Researcher: A largely helical site that mixes greasy, aromatic and charged side chains asks a binder to bury the first two kinds without stranding the third. This one is on a phosphohydrolase domain-containing protein from Halanaerobium saccharolyticum.

The target sequence is: MQFPVILVYNKYMEGQVVRLSDSLAYLYHDIQDGIMNDFVTKDEIVSIWKEVSHIENENWFHILIDDVIKFSNGNNIVDFSPELKKAYKALKQIHKDKILGNPKVKEMDDKGAELVGRMFDLLKKYPELLPDTKSNQKKLDENCLERVIVDYIQWLGDQIFEKVLNNYIKRVK

The 74-residue starting minibinder is: PSRYARRVLLEKIDELAEAKDMSLASKLAIIAVLQRIVERPFADASDPESIRSRDELLEKLQKLRERVEAEARQ

Computed backbone of the complex, before any changes:
């Protein structure tokens, strides 16, 4: 074997990689968030998946990844098989209809920004609420307090953020 | 949720590492897909374990990519 690395992975496949990976990752994340926020139900997602894919197994994310791997193998493409591409597109459509177009998504984004602001202000006023971890201590030595707070808020993520914020509010009353 | 997605991705990384009937071009393309998927969902990770898990997945994928690229140069 004597091929340069660039000949193994052509520009057409690079474009397909970018488009497919971005779309599939966002679709999974947004559908899970949509279910969590009651914009769509798990049963609605699973029902459309089963109807279009003709696959009873409900694990569409795993199955779609497997399909890309199998269909792309030995080909100069990165894509779903034609059959599962239809199911993928059906999931994208319900994502567009129930989640992207949902006015509650904008409302929740605005509320989230407000809660982040409250957490930032609270931690700025009471820096002792920051976990006394090796990572936070190092960041405080190298950065201003505001940078450390932003990094911590990003680290918390959506699922535990409100629980932690509510705990801090209780502790400073 | 993210734990399920992480388990799926770990499974696929191991399968790619052991795949013998897969062309080098296909392996590199799929590794790139998995790298981008890992980067996207875990960018919003909620805890340090999720961040560490993302970093572990990316490290595994990078090491696998380097092995495949080295094989392709031979």
């Amino acid at each position: 074997m004597q091929f340069p690395v660039i000949l193994v992975y052509n520009k057409y496949m690079e474009g397909q990689v970018v488009r497919l990976s971005d779309s599939l990752a966002y679709l999974y994340h947004d559908i899970q968030d949509g279910i969590m926020n009651d914009f769509v139900t798990k049963d609605e997602i699973v029902s459309i998946w089963k109807e279009v894919s003709h696959i009873e197994n409900e694990n569409w994310f795993h199955i779609l990844i497997d399909d890309v791997i199998k269909f792309s193998n030995g080909n100069n493409i990165v894509d779903f098989s034609p059959e599962l591409k239809k199911a993928y597109k059906a999931l994208k459509q319900i994502h567009k209809d129930k989640i992207l177009g949902n006015p509650k998504v904008k409302e929740m984004d605005d509320k989230g920004a407000e809660l982040v602001g409250r957490m930032f202000d609270l931690l700025k006023k009471y820096p002792e609420l920051l976990p006394d971890t090796k990572s936070n201590q190092k960041k405080l030595d190298e950065n201003c307090l505001e940078r450390v707070i932003v990094d911590y808020i990003q680290w918390l993520g959506d699922q535990i953020f409100e629980k932690v914020l509510n705990n801090y509010i209780k502790r400073v009353k | 949720p993210s734990r399920y997605a992480r388990r799926v991705l770990l499974e696929k990384i191991d399968e790619l590492a052991e795949a013998k009937d897969m062309s080098l071009a296909s392996k590199l393309a799929i590794i790139a897909v998995l790298q981008r998927i890992v980067e996207r969902p875990f960018a919003d990770a909620s805890d340090p374990e999720s961040i560490r898990s993302r970093d572990e997945l990316l490290e595994k994928l990078q090491k696998l990519r380097e092995r495949v690229e080295a094989e392709a140069r031979q």

Modeller: Every structure and every effect on binding here is a computed prediction, with no measurement behind it.

Researcher: What comes of the binder replacements A5→P, in helix 1, and P41→M, in helix 2?

Modeller: Neither old residue has an identifiable partner, because the starting binder cannot be placed reliably. The modelled interface improves, and this becomes the working design. P5 rests against target Y28, and M41 against target A25, Y28 and F61. Methionine's flexible, nonpolar chain plausibly suits that aromatic patch, though the credit belongs to the pair.

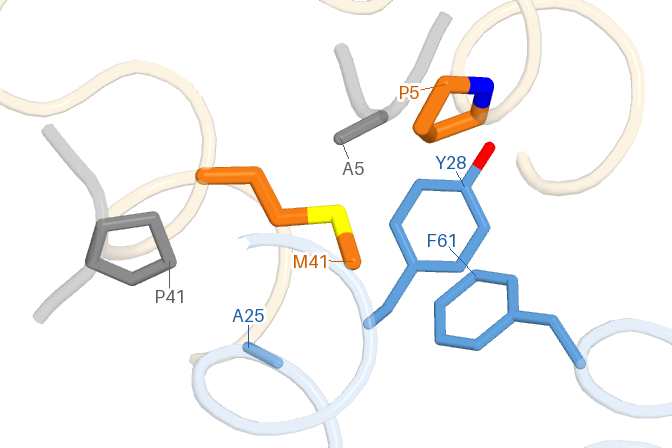
Binder P41→M and A5→P near target A25, Y28 and F61, with old side chains gray, new ones orange and target residues blue. Throughout, dashed lines are the polar contacts of just the one model drawn; the description keeps to bonds found in a majority of the models.

Researcher: And I37→L in helix 2, with A43→E in a loop?

Modeller: I37 lies against target S21, while A43 has no regular partner. This design ranks better, so both replacements stay. L37 reaches target L24, A25 and I65, E43 remains unengaged, and binder Y4 gains target F61. Leucine may fit this nonpolar patch well, but it is not tested alone.

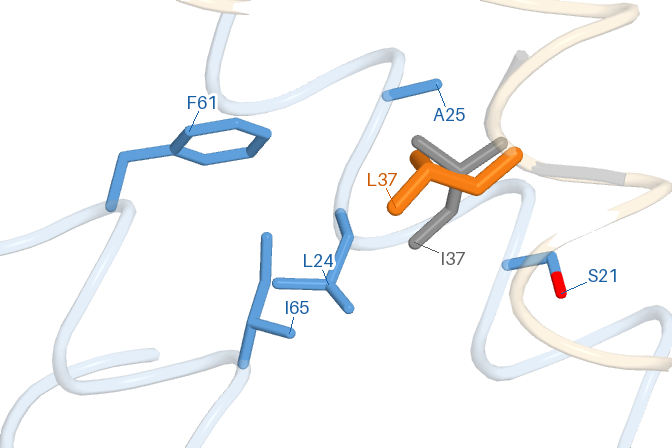
Binder I37→L with target S21, L24, A25, F61 and I65.

Researcher: What about V8→S in helix 1 and R36→Q in helix 2?

Modeller: V8 touches target H62, and R36 lies along target V18 and S21, forming a salt bridge with D22. Predicted affinity is essentially unchanged, and the working design stands. S8 loses contact and Q36 keeps only S21. Binder Y4 leaves target Y28 and F61, but new contacts, including a salt bridge from binder R3 to target D33, may compensate.

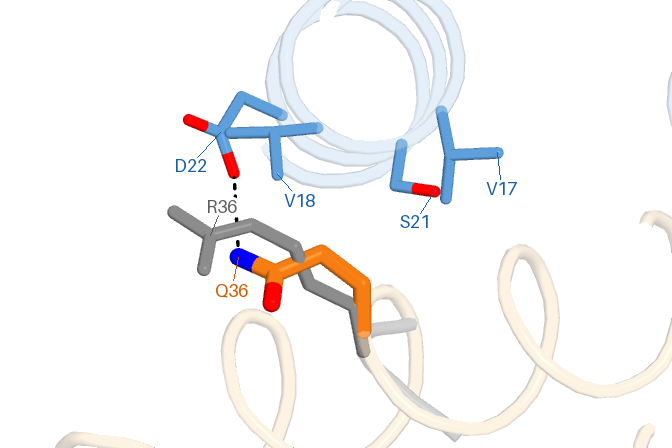
Binder R36→Q with target V17, V18, S21 and D22.

Researcher: Suppose helix 2 takes L34→Y and R36→M.

Modeller: L34 only grazes target I65, and R36 has its contacts with target V18, S21 and D22. Computed binding goes down sharply, and both are dropped. The binder no longer has a dependable placement. Since the previous design tolerates losing the arginine, crowding by tyrosine is a reasonable suspect, though methionine could also contribute.

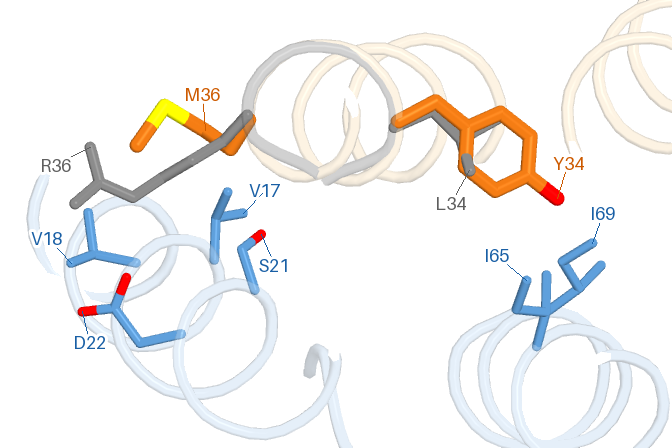
Binder R36→M and L34→Y with target V17, V18, S21, D22, I65 and I69.

Researcher: How does E59→S, in helix 3, fare?

Modeller: Binder E59 makes no lasting contact with the target. The design is predicted to bind more tightly and becomes the working design. The serine makes none either, although binder S26 now meets target N73. Any effect is presumably indirect, and the contacts do not explain it.

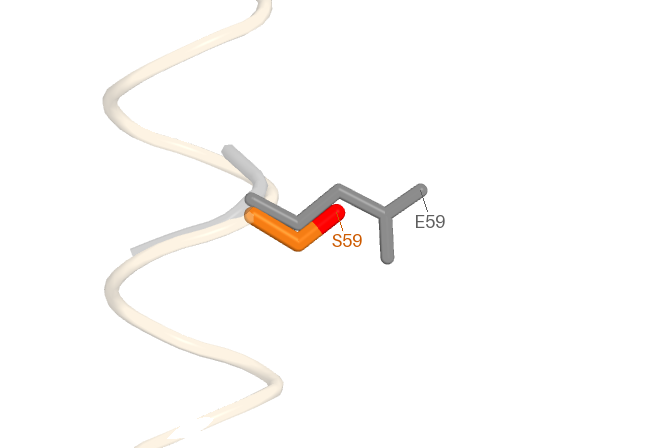
Binder E59→S, with no target residue close enough to draw.

Researcher: What happens with E15→S in helix 1 and L37→I?

Modeller: E15 sits near target D66, acid beside acid, and L37 touches target L24, A25 and I65. The ranking hardly moves, so neither is kept. S15 has no partner, and I37 touches target S21 and L24. Binder S2 and R3 gain contacts while Y4 and K12 lose some. Relieved repulsion might offset a poorer fit at 37, or both replacements may matter little.

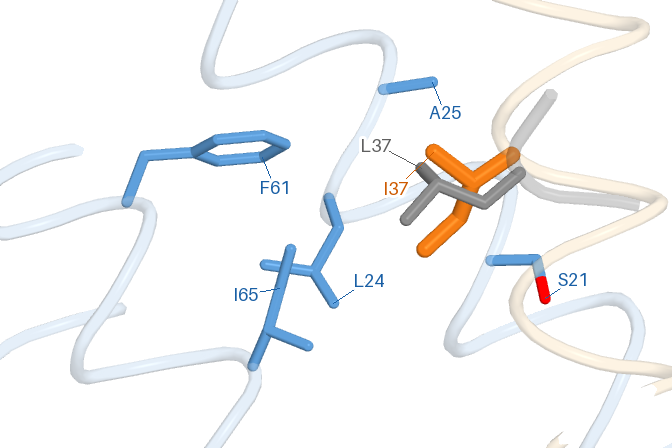
Binder L37→I with target S21, L24, A25, F61 and I65.

Researcher: And P5→Q by itself?

Modeller: P5 rests on the ring of target Y28. The modelled interface deteriorates badly, and proline stays. Glutamine still touches Y28, but binder Y4 loses target F61. Proline's rigid ring probably shapes the start of helix 1 in a way that a flexible side chain cannot.

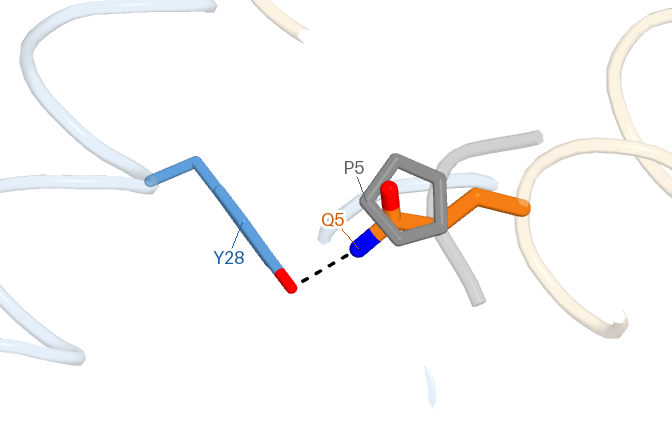
Binder P5→Q with target Y28.

Researcher: What does A29→V do in helix 2?

Modeller: Binder A29 contacts target Y9. Predicted affinity increases, and valine joins the working design. It touches target M13 instead, and its extra methyl groups likely suit that greasy neighbour. The binder's N-terminus also shifts, with S2 hydrogen-bonding to target Y28 and R3 engaging target H29 and D33. Binder Y4 loses target Y28 and F61, and binder K12 loses target I69, so the benefit may not be purely local.

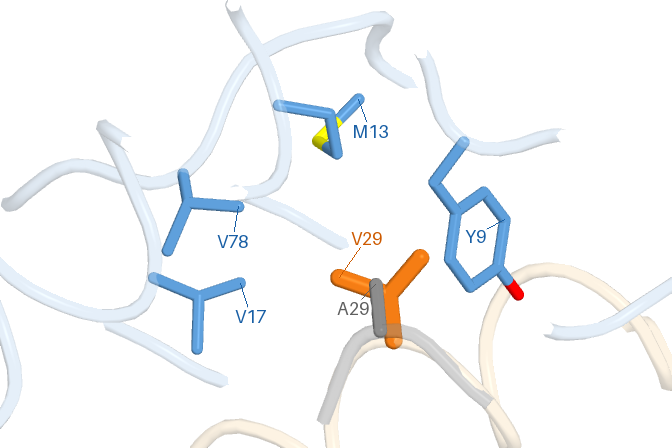
Binder A29→V with target Y9, M13, V17 and V78.

Researcher: Take S2→A, in the N-terminal loop, with V8→W.

Modeller: S2 makes a backbone hydrogen bond with target Y28, and V8 lies against target F61 and H62. This design ranks much worse and is set aside. A2 disengages, while W8 spreads over target H62, I65 and D66. Despite new contacts elsewhere, binder K12 loses its hydrogen bond and packing with H62. The bulky indole may displace the lysine, but the loss at position 2 could contribute.

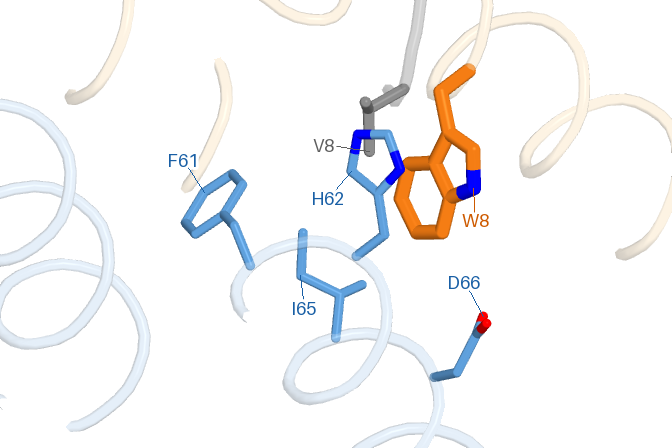
Binder V8→W with target F61, H62, I65 and D66.

Researcher: What about L24→N in helix 2?

Modeller: Binder L24 has no consistent target partner. Computed binding stays about level, and leucine is retained. Asparagine finds no partner either, which suggests this position lies outside the interface.

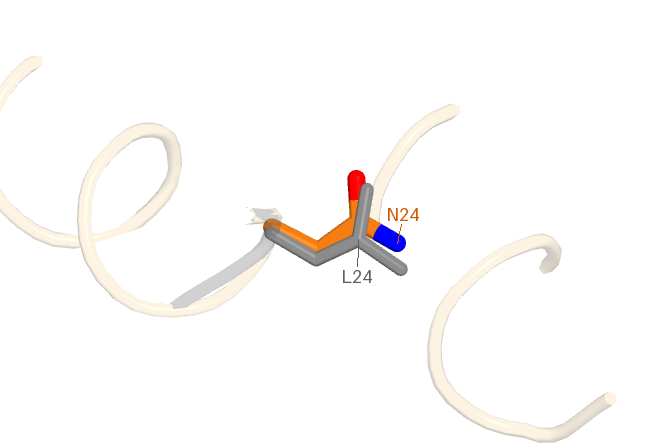
Binder L24→N, with no target residue near enough to show.

Researcher: And the same replacement further along, L37→N?

Modeller: L37 nestles against target S21, L24 and A25. The design is predicted to bind far more weakly and is discarded. No reliable bound arrangement emerges. A short, polar amide would probably shed water here without finding enough hydrogen bonds in return.

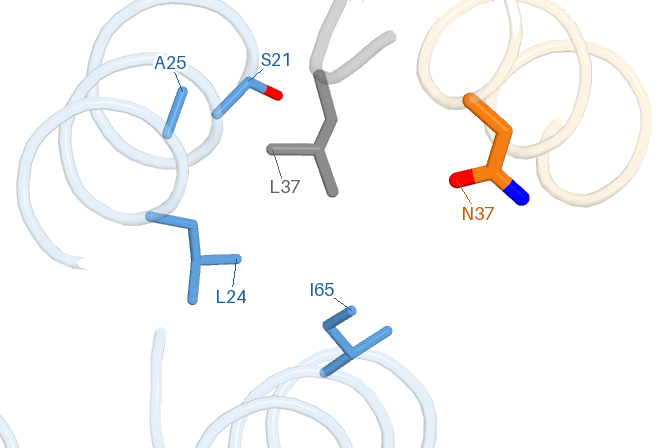
Binder L37→N laid onto the working design's pose, with target S21, L24, A25 and I65.

Researcher: What follows from P1→S, S2→L, E11→Q and Q62→K together?

Modeller: Binder P1 brushes target Q32, S2 has its backbone hydrogen bond with target Y28, and E11 skims target H62. Binder Q62, in helix 3, has no stable contact. The modelled interface improves, and all four are carried forward. S1, L2 and Q11 only graze target Y28, H29 and H62 respectively, and K62 stays free. Binder Y4 regains target F61 as P5 leaves it, and binder R3 loses target H29 and D33. Reseating Y4 or making the binder less negative could help, but no single replacement can be credited.

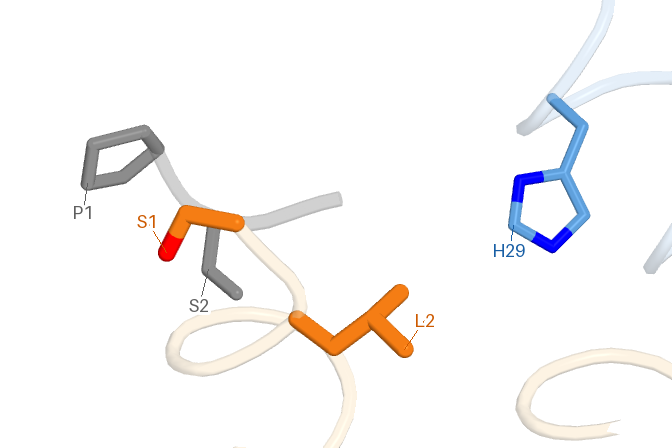
Binder S2→L and P1→S with target H29.

Researcher: How about R40→S in helix 2?

Modeller: R40 lies against target D22 and A25 and forms a salt bridge with D22. Predicted affinity holds roughly steady, so the working design keeps arginine. Serine touches D22 and hydrogen-bonds to it, apparently an adequate substitute for the charge pair.

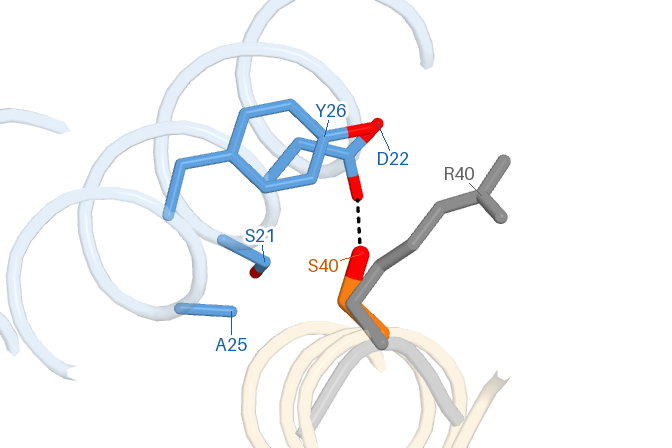
Binder R40→S with target S21, D22, A25 and Y26.

Researcher: And P5→I with L37→M?

Modeller: P5 touches target Y28, and L37 touches target S21, L24, A25 and I65. Computed binding goes down steeply, and neither is adopted. I5 keeps Y28, M37 trades A25 for target F61, and binder M41 gains target H29. Binder Y4 loses F61, as it does with P5→Q. That points toward the missing proline, although methionine may share responsibility.

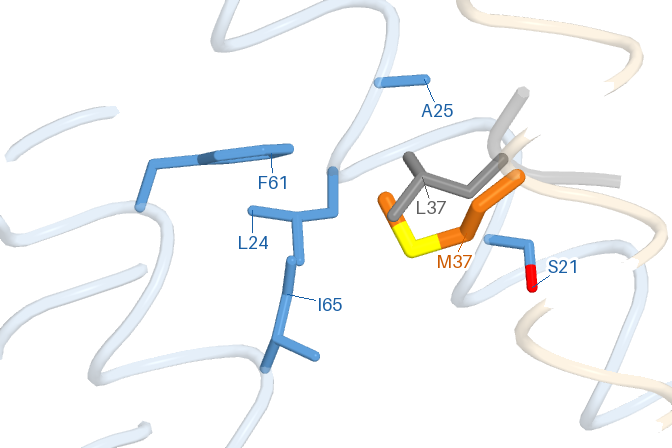
Binder L37→M with target S21, L24, A25, F61 and I65.

Researcher: What of R6→Y in helix 1 and M41→I?

Modeller: R6 has no settled partner. M41 contacts target A25, Y28 and F61, with a backbone hydrogen bond to target H29. The design ranks about the same, leaving the working design in place. Y6 stays unengaged and I41 preserves all those contacts, so another sizeable nonpolar residue seems able to serve at 41.

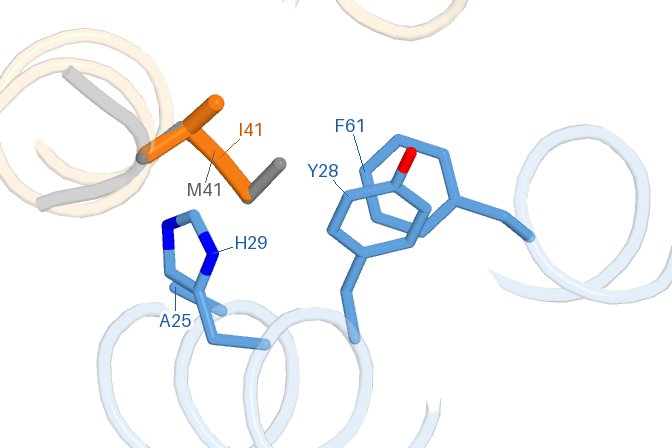
Binder M41→I with target A25, Y28, H29 and F61.

Researcher: Which design is best overall?

Modeller: The one combining P1→S, S2→L, A5→P, E11→Q, A29→V, I37→L, P41→M, A43→E, E59→S and Q62→K. It ranks far better than the start, and its interface is predicted with confidence.

Its sequence is: SLRYPRRVLLQKIDELAEAKDMSLASKLVIIAVLQRLVERMFEDASDPESIRSRDELLSKLKKLRERVEAEARQ

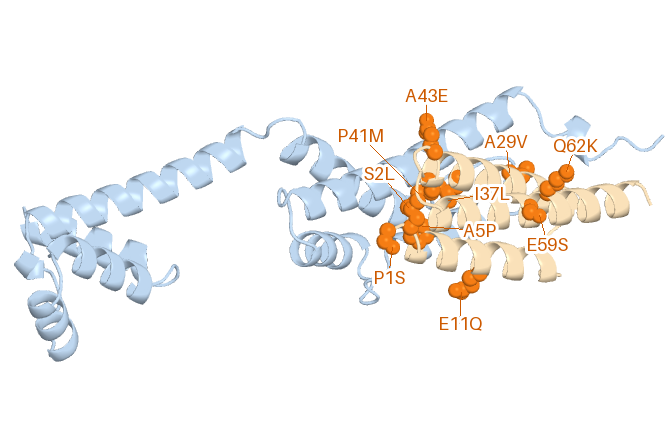
The whole final complex, with the target pale blue, the binder pale orange and side chains that differ from the start as orange spheres.

Researcher: So what does this target want from a binder?

Modeller: The predictions favor a nonpolar face on binder helix 2. Leucine at 37, or possibly isoleucine, covers the patch around target L24, A25 and I65. Methionine or isoleucine at 41 meets target Y28 and F61, and valine at 29 meets target M13. In helix 1, they favor proline at 5 against target Y28, with Y4 beside it and a small residue at 8.

Polar contacts complete the modelled interface. Binder K12 engages target H62 and D66, and binder S26 hydrogen-bonds to target N73 and G74, though neither is varied. Binder R36 and R40 pair with target D22, yet each appears replaceable by a neutral polar residue.

The predictions argue most clearly against asparagine at 37 and against giving up proline at 5. Large aromatics at 8 or 34 also look risky, though that evidence comes only from paired replacements.